# Reading a minibinder's interface with a Bacillaceae Toprim domain

The binder covers a helix and a neighbouring loop on its target, a Toprim domain-containing protein from Bacillaceae. This surface mixes leucines with positively charged side chains.

Target sequence: MAKVFSEKVILVEGRSDKLKLLTILAEATEIVCTNGTISNVKLEEILSPLEELPIYAFLDSDKSGEQIRSVVRKVYPEAIHLYTNPVYGEVANTPLDVLASILQRAKIKVKKEFLS

Starting binder: PIEKLKTKEEKELFDLLINMTPKDLRDYSEFIMKNIDNASKSTVAMYFKVFVVLFEALEKYGLSEEMADLAFELAENLHFYQMKNQ

Predicted structure:
């Protein structure tokens, strides 16, 4: 499969989160799933091929998400952390228009149909 | 998740896919990708939408991990095709 040229990396927790972002994004973005708890070594394994790109962490607002953010801060201190509104708790429970607004504020291009 | 599908064509395609065996879904997915250059951009976008909803339904109801993996894989491939072709 020929790879599309990506300008950014977004780290999410799961496949449902990834597909939600793929639905709303309007620019080539590499989206990587942690799929559970993660060590420094494992994080480097999944992100090292992409580390020259701006890295964003868009993780849940719970204990699991914060644990992963802690590892990201340690290994990739330049990474930009995005947060959903705590009322939703998880990226997967966040409405698409809310996700789009968060991404747009971070200067990530999103499809116009998801913006108010 | 089915509520996200608005057209009759989308709903009919979803109903077809959800009732397939994993083998049939794999064969159908391969057929789509083999012939994808013959599909319009709106058809590719429709496939992407339907397969995303299929994945969400399979995950939510725990119906088949194998089917969910196949749906996720095709949704990803359709997305990459869309980005490569505009």
């Amino acid at each position: 499969m020929a790879k599309v040229f990506s300008e950014k990396v977004i780290l999410v927790e799961g496949r449902s989160d990834k597909l939600k972002l793929l639905t709303i994004l309007a620019e080539a973005t590499e989206i990587v799933c942690t799929n559970g708890t993660i060590s420094n070594v494992k994080l480097e394994e999944i992100l090292s091929p992409l580390e020259e790109l701006p890295i964003y962490a868009f993780l849940d607002s719970d204990k699991s998400g914060e644990q992963i953010r802690s590892v990201v801060r340690k290994v990739y201190p330049e990474a930009i952390h995005l947060y959903t509104n705590p009322v939703y708790g998880e990226v997967a429970n966040t409405p698409l228009d809310v996700l789009a607004s968060i991404l747009q504020r971070a200067k990530i291009k999103v499809k116009k149909e998801f913006l108010s | 998740p089915i509520e996200k599908l608005k057209t009759k064509e989308e709903k009919e395609l979803f109903d077809l896919l959800i009732n397939m065996t994993p083998k049939d879904l794999r064969d159908y997915s391969e057929f789509i990708m083999k012939n994808i250059d013959n599909a319009s951009k709106s058809t590719v976008a429709m496939y992407f939408k339907v397969f995303v909803v299929l994945f969400e339904a399979l995950e939510k109801y725990g119906l088949s991990e194998e089917m969910a993996d196949l749906a996720f894989e095709l949704a990803e491939n359709l997305h990459f095709y869309q980005m490569k072709n505009q």

All structures and binding changes described here are predictions, not measurements. Substitutions are always in the binder, whose third and fourth helices face the target. Each mutant is made from, and compared with, the running best, initially the starting binder.

## Phe72Met

Q: Is predicted binding preserved in the Phe72Met mutant?

A: Preserved and improved, so it is carried forward. Like phenylalanine, methionine in helix 4 packs against target Arg15, Lys18 and Leu19. Its flexibility may let the binder settle differently: the pose shifts, and binder Phe51, Val52 and Glu65 gain contacts.

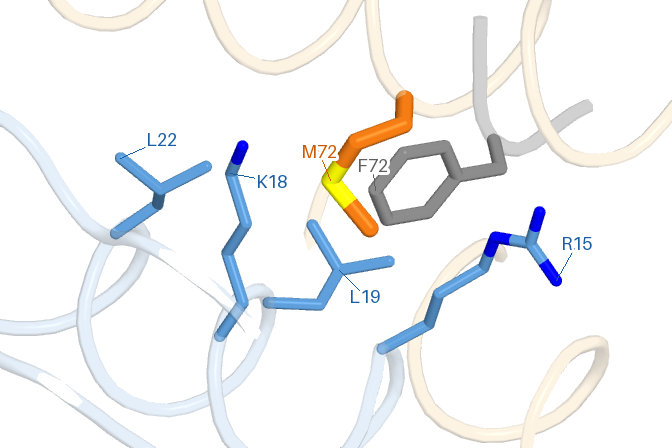
Phe72Met with target Arg15, Lys18, Leu19 and Leu22; the old side chain is gray, the new one orange and the target's residues blue. Only one of the repeated predictions is pictured each time, with dashes for its possible hydrogen bonds; only those that persist from model to model count as bonds in the text.

## Phe48Leu

Q: Does Phe48Leu undermine the running best's modelled binding?

A: Yes, severely. Phenylalanine in helix 3 rests on target Leu22 and Thr23; leucine loses both and only grazes target Lys111. The smaller side chain seems unable to anchor this spot.

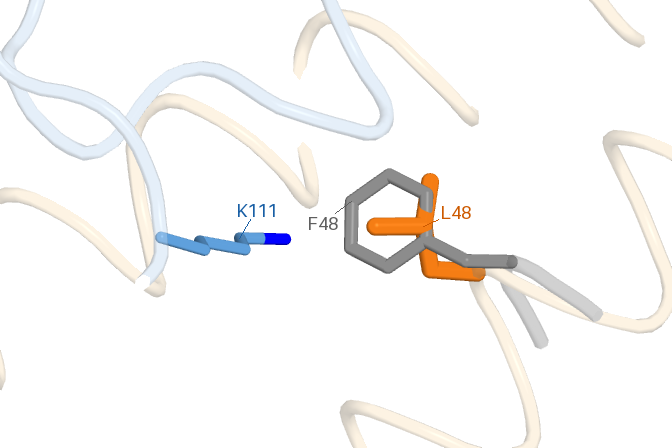
Phe48Leu with target Lys111, the old binder laid onto the new pose.

## His79Tyr

Q: Would His79Tyr be expected to bind any differently from the running best?

A: Yes, more strongly, and it is kept. Histidine in helix 4 packs on target Leu22 and hydrogen-bonds to the backbone of target Thr29. Tyrosine retains both, adding target Leu25 and a hydrogen bond to target Glu27's backbone. A longer ring with a polar tip appears to suit this junction of helix and loop, though contacts also change elsewhere.

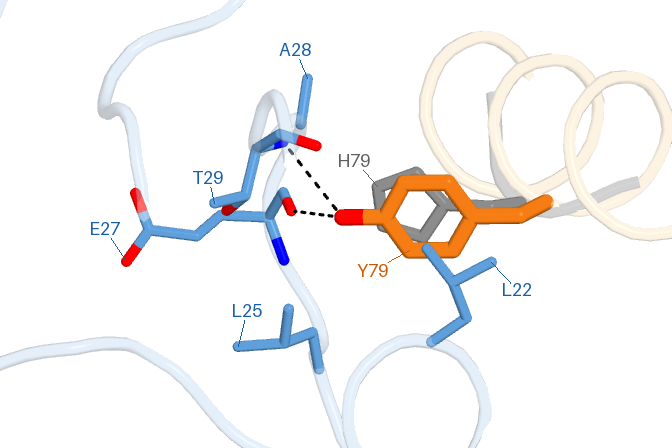
His79Tyr with target Leu22, Leu25, Glu27, Ala28 and Thr29.

## Gln86His

Q: Does predicted binding hold up with Gln86His?

A: No, it is reduced. The binder's terminal glutamine hydrogen-bonds to the backbone of target Ala26. Histidine merely brushes that residue, and the lost bond probably explains the drop.

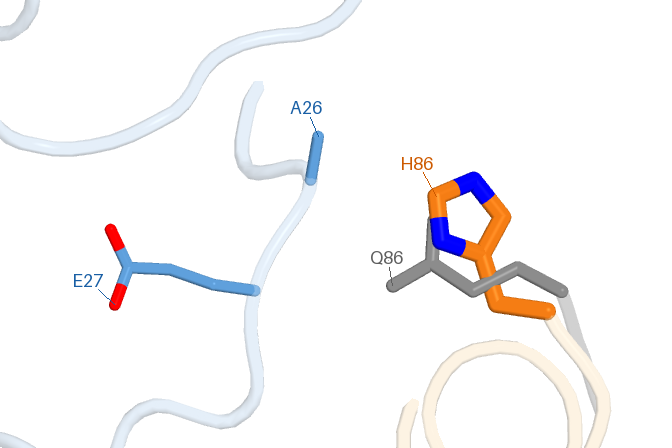
Gln86His with target Ala26 and Glu27.

## Phe48Met

Q: Does Phe48Met undermine the running best's predicted binding?

A: Yes. Methionine still reaches target Leu22 but loses target Thr23, suggesting that a slender chain only partly replaces the flat ring.

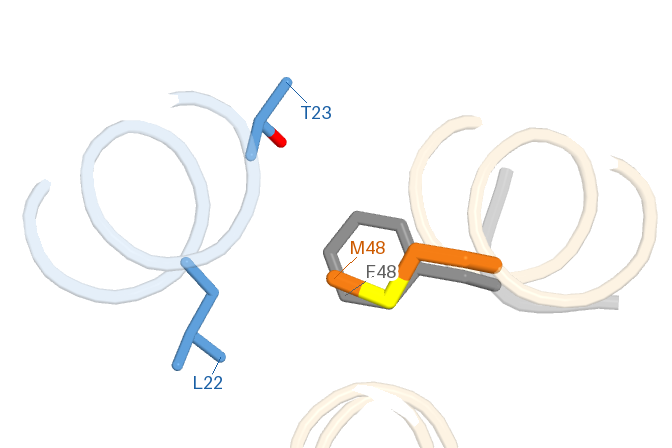
Phe48Met with target Leu22 and Thr23.

## Asp69Pro

Q: Would Asp69Pro change how the binder is predicted to bind?

A: Yes, it would bind far more weakly. The salt bridge to target Arg15 disappears, and binder Phe48 and Val52 lose their packing. Proline may also distort helix 4, so the lost charge need not be the whole cause.

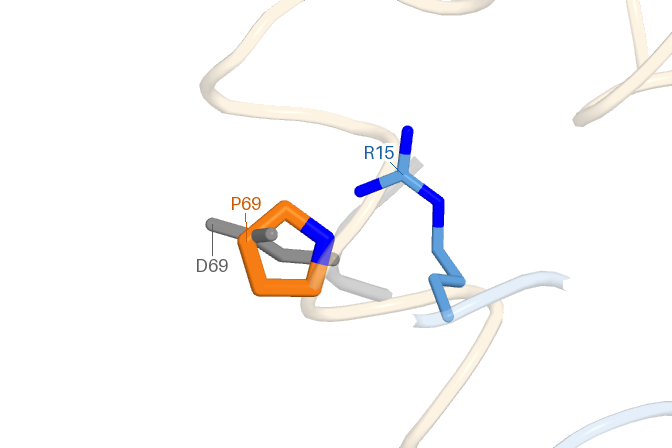
Asp69Pro with target Arg15.

## Phe80Ile

Q: Is modelled binding preserved in the Phe80Ile mutant?

A: No, it falls. Phenylalanine in helix 4 spans target Ala2, Phe5, Ala28 and Thr29. Isoleucine keeps only target Phe5, apparently lacking the reach to cover the rest.

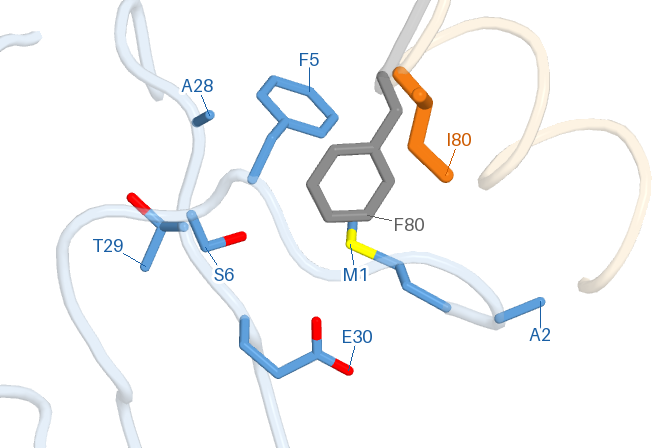
Phe80Ile with target residues including Ala2, Phe5, Ala28 and Thr29.

## Met72Ile

Q: Does Met72Ile weaken the running best's predicted hold?

A: No, it keeps pace, and methionine stays. Both pack against target Arg15, Lys18 and Leu19, so the site seems to accept either a straight or a branched chain.

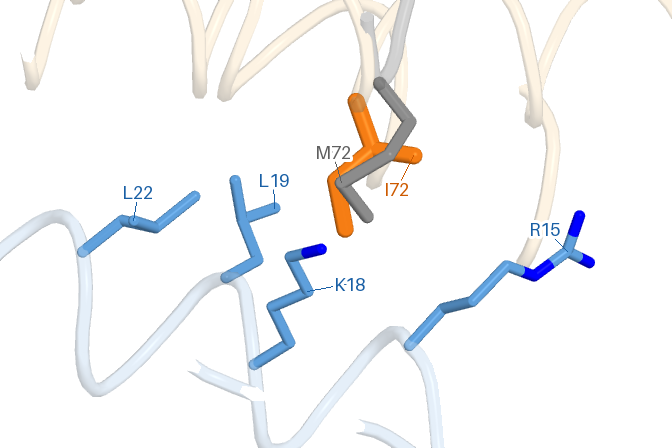
Met72Ile with target Arg15, Lys18, Leu19 and Leu22.

## Phe80Asn

Q: Would the Phe80Asn mutant be expected to bind differently?

A: Yes, more weakly. Small, polar asparagine gives up the ring's packing and just skims target Val4, presumably leaving nonpolar surface uncovered. Binder Lys84 moves from target Phe5 to Val4.

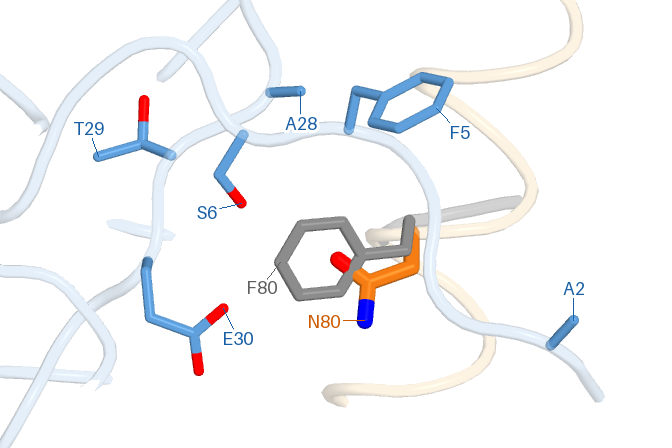
Phe80Asn with target residues including Ala2, Phe5, Ala28 and Thr29.

## Met72Asp

Q: Is predicted binding preserved with Met72Asp?

A: Preserved and improved, making this the running best. Aspartate gives up packing on target Lys18 and Leu19, still lies against target Arg15, and forms salt bridges with both Arg15 and Lys18. Pairing with their charged tips appears more valuable than covering their nonpolar stems. Elsewhere, binder Phe55 gains target Ser16, while binder Phe80 loses target Ala28.

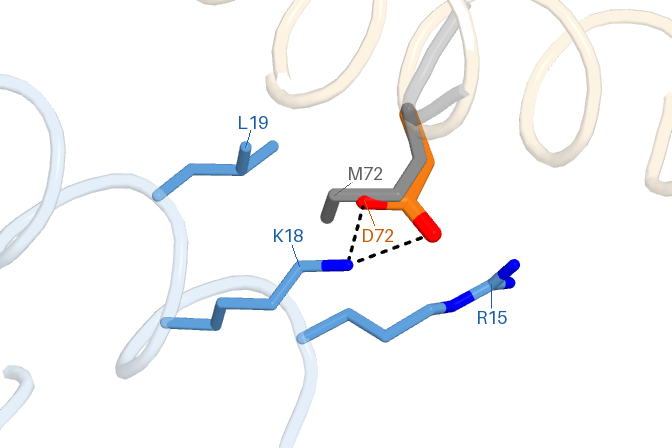
Met72Asp with target Arg15, Lys18 and Leu19.

## Tyr61Asn

Q: Does Tyr61Asn undermine modelled binding?

A: No, it stays level, and the running best stands. Neither side chain at this helix 3 position makes lasting contact with the target, which likely explains the tolerance.

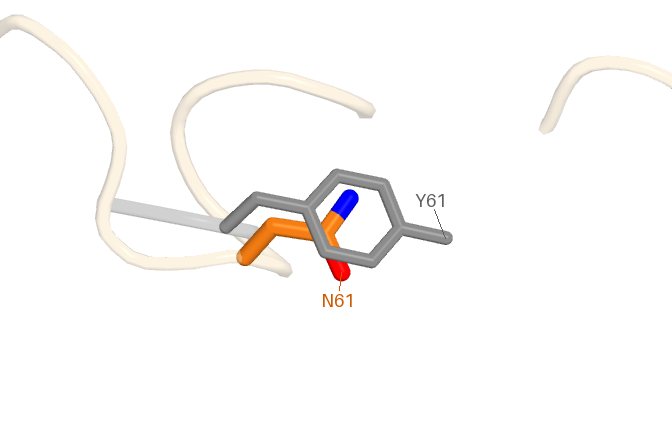
Tyr61Asn, with no target residue close enough to draw.

## Phe48Trp

Q: Would Phe48Trp alter predicted binding?

A: Yes, it would be much weaker. Tryptophan keeps target Leu22 and Thr23 and adds Leu19, but binder Asp72 loses its salt bridge to target Arg15, and binder Glu76 comes off target Leu22. The bulkier ring may win contacts by displacing its neighbours.

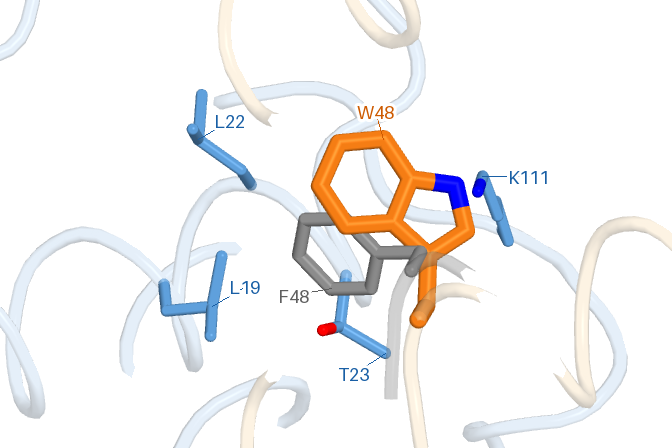
Phe48Trp with target Leu19, Leu22, Thr23 and Lys111, the old binder laid onto the new pose.

## Gln82Met

Q: Is predicted binding retained in the Gln82Met mutant?

A: Yes, essentially, though it is not adopted. Neither residue steadily engages the target from this part of helix 4, so the added nonpolar surface seems to have no partner.

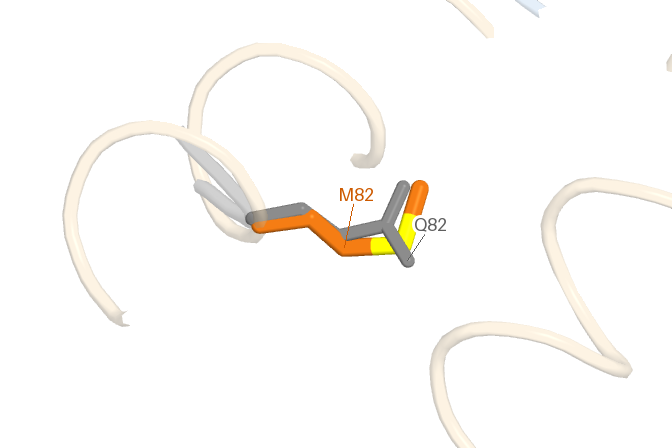
Gln82Met, with no target residue near enough to show.

## Ala68Val

Q: Does Ala68Val undercut the running best's computed binding?

A: Yes, sharply. Alanine in helix 4 scarcely meets target Arg15; valine packs against it, while binder Glu76 loses target Leu22. Valine may crowd the arginine or sit poorly in a helix, but the contacts alone do not explain so large a loss.

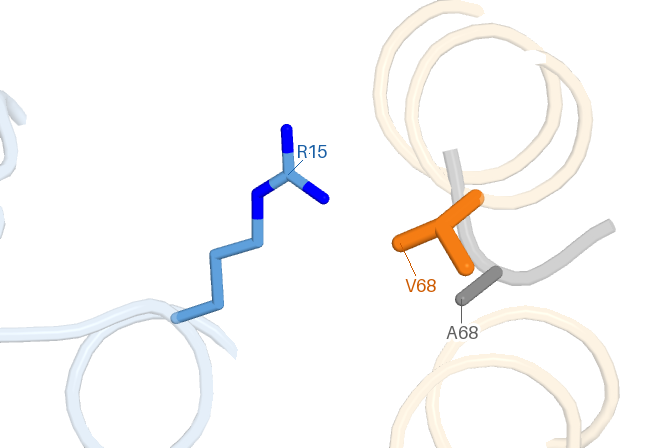
Ala68Val with target Arg15.

## Phe51Tyr

Q: Would Phe51Tyr be predicted to bind any differently?

A: Yes, far more weakly. Phenylalanine here in helix 3 has no consistent target contact in the running best, and the mutant cannot be placed reliably on the target. Contacts therefore cannot explain the cost of the added hydroxyl.

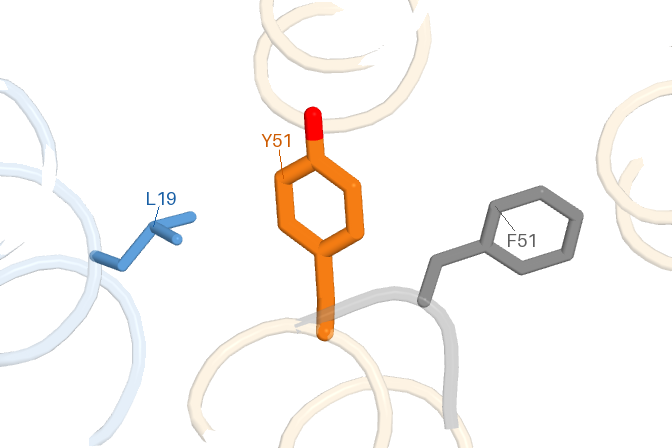
Phe51Tyr with target Leu19.

## Ala75Asn

Q: Does modelled binding survive Ala75Asn intact?

A: No, it is greatly reduced. Alanine in helix 4 lightly touches target Leu19, whereas asparagine presses on it, and binder Phe55 and Glu76 each lose a contact. A larger, polar group probably fits poorly against this leucine.

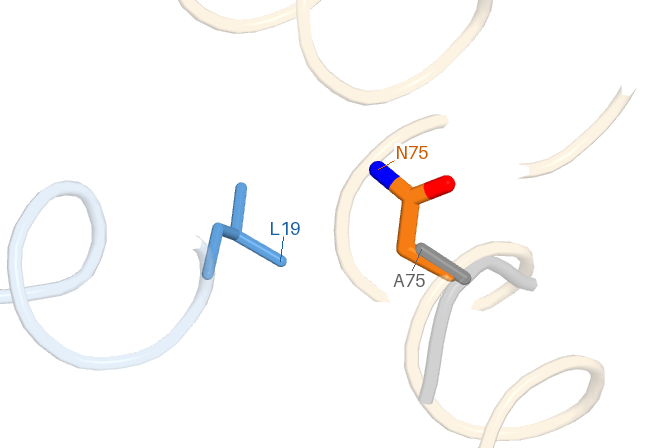
Ala75Asn with target Leu19.

## Phe80Leu

Q: Does Phe80Leu undermine the predicted interaction?

A: Yes, substantially. Phenylalanine now packs only on target Thr29, and leucine holds no steady contact at all. Nonpolar character alone seems insufficient here.

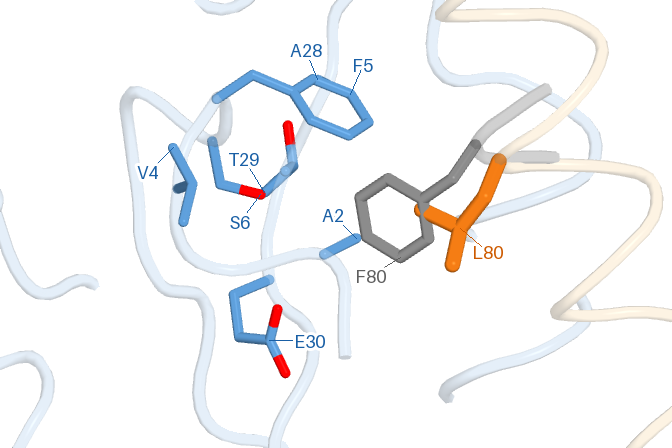
Phe80Leu with target residues including Phe5, Ala28 and Thr29.

## Met83Leu

Q: Would Met83Leu change the expected binding?

A: Yes, it would weaken it. Both residues pack from helix 4 onto target Ala26, Glu27 and Ala28, and binder Phe80 even regains target Ala28. The contacts leave the decline unexplained, though flexible methionine may follow the loop better.

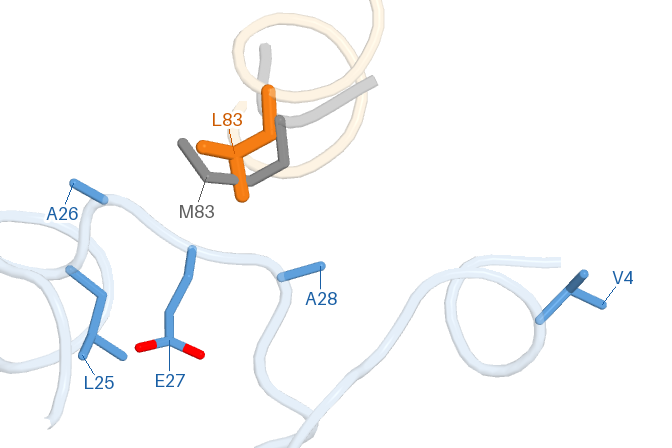
Met83Leu with target Val4, Leu25, Ala26, Glu27 and Ala28.

## Phe80His

Q: Is predicted binding preserved in the Phe80His mutant?

A: No, it drops steeply. Histidine leaves target Thr29 and packs on target Lys3. A smaller, more polar ring apparently cannot stand in for phenylalanine.

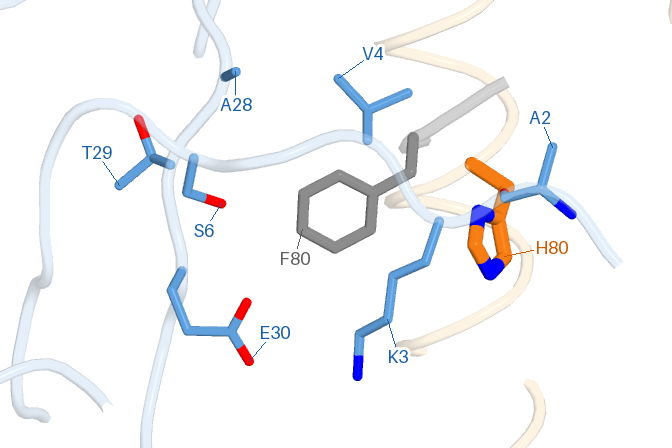
Phe80His with target residues including Lys3, Ala28 and Thr29.

## The final design

The best design overall carries His79Tyr and Phe72Asp, the latter reached through methionine. It is predicted to bind far better than the starting binder, with a confidently modelled interface.

Final binder: PIEKLKTKEEKELFDLLINMTPKDLRDYSEFIMKNIDNASKSTVAMYFKVFVVLFEALEKYGLSEEMADLADELAENLYFYQMKNQ

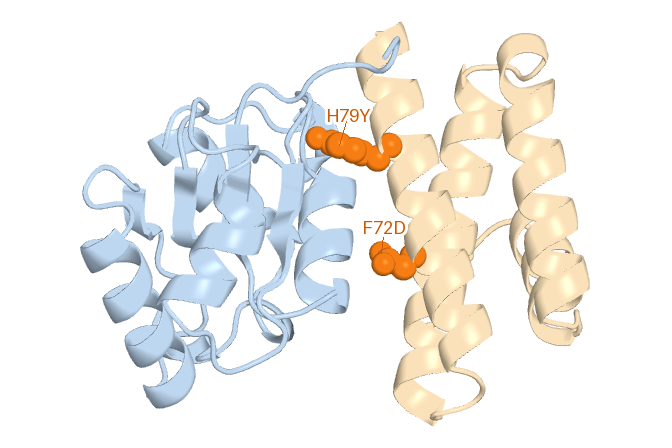
The final complex, with the target pale blue, the binder pale orange and side chains that differ from the start as orange spheres.

## What this target wants from a binder

The predictions favor negative charge facing the target's basic residues: binder Asp69 pairs with target Arg15, Glu76 with target Lys18, and Asp72 with both. Beside these, they favor nonpolar cover for the target's helix, with binder Val52 and Phe55 on target Leu19, and Phe48 on target Leu22 and Thr23. At position 48, phenylalanine outperforms both the smaller and the larger replacements tried.

Along the target's loop, they favor binder Tyr79, which combines leucine packing with backbone hydrogen bonds, together with Phe80, Met83 and Gln86. Binder positions 61 and 82 tolerate the substitutions tried.

The predictions argue against proline at binder position 69, tyrosine at 51, smaller side chains at 80, and replacing the alanines at 68 and 75 with valine and asparagine, respectively. An extra contact is no guarantee of better predicted binding, especially when neighbouring residues lose theirs.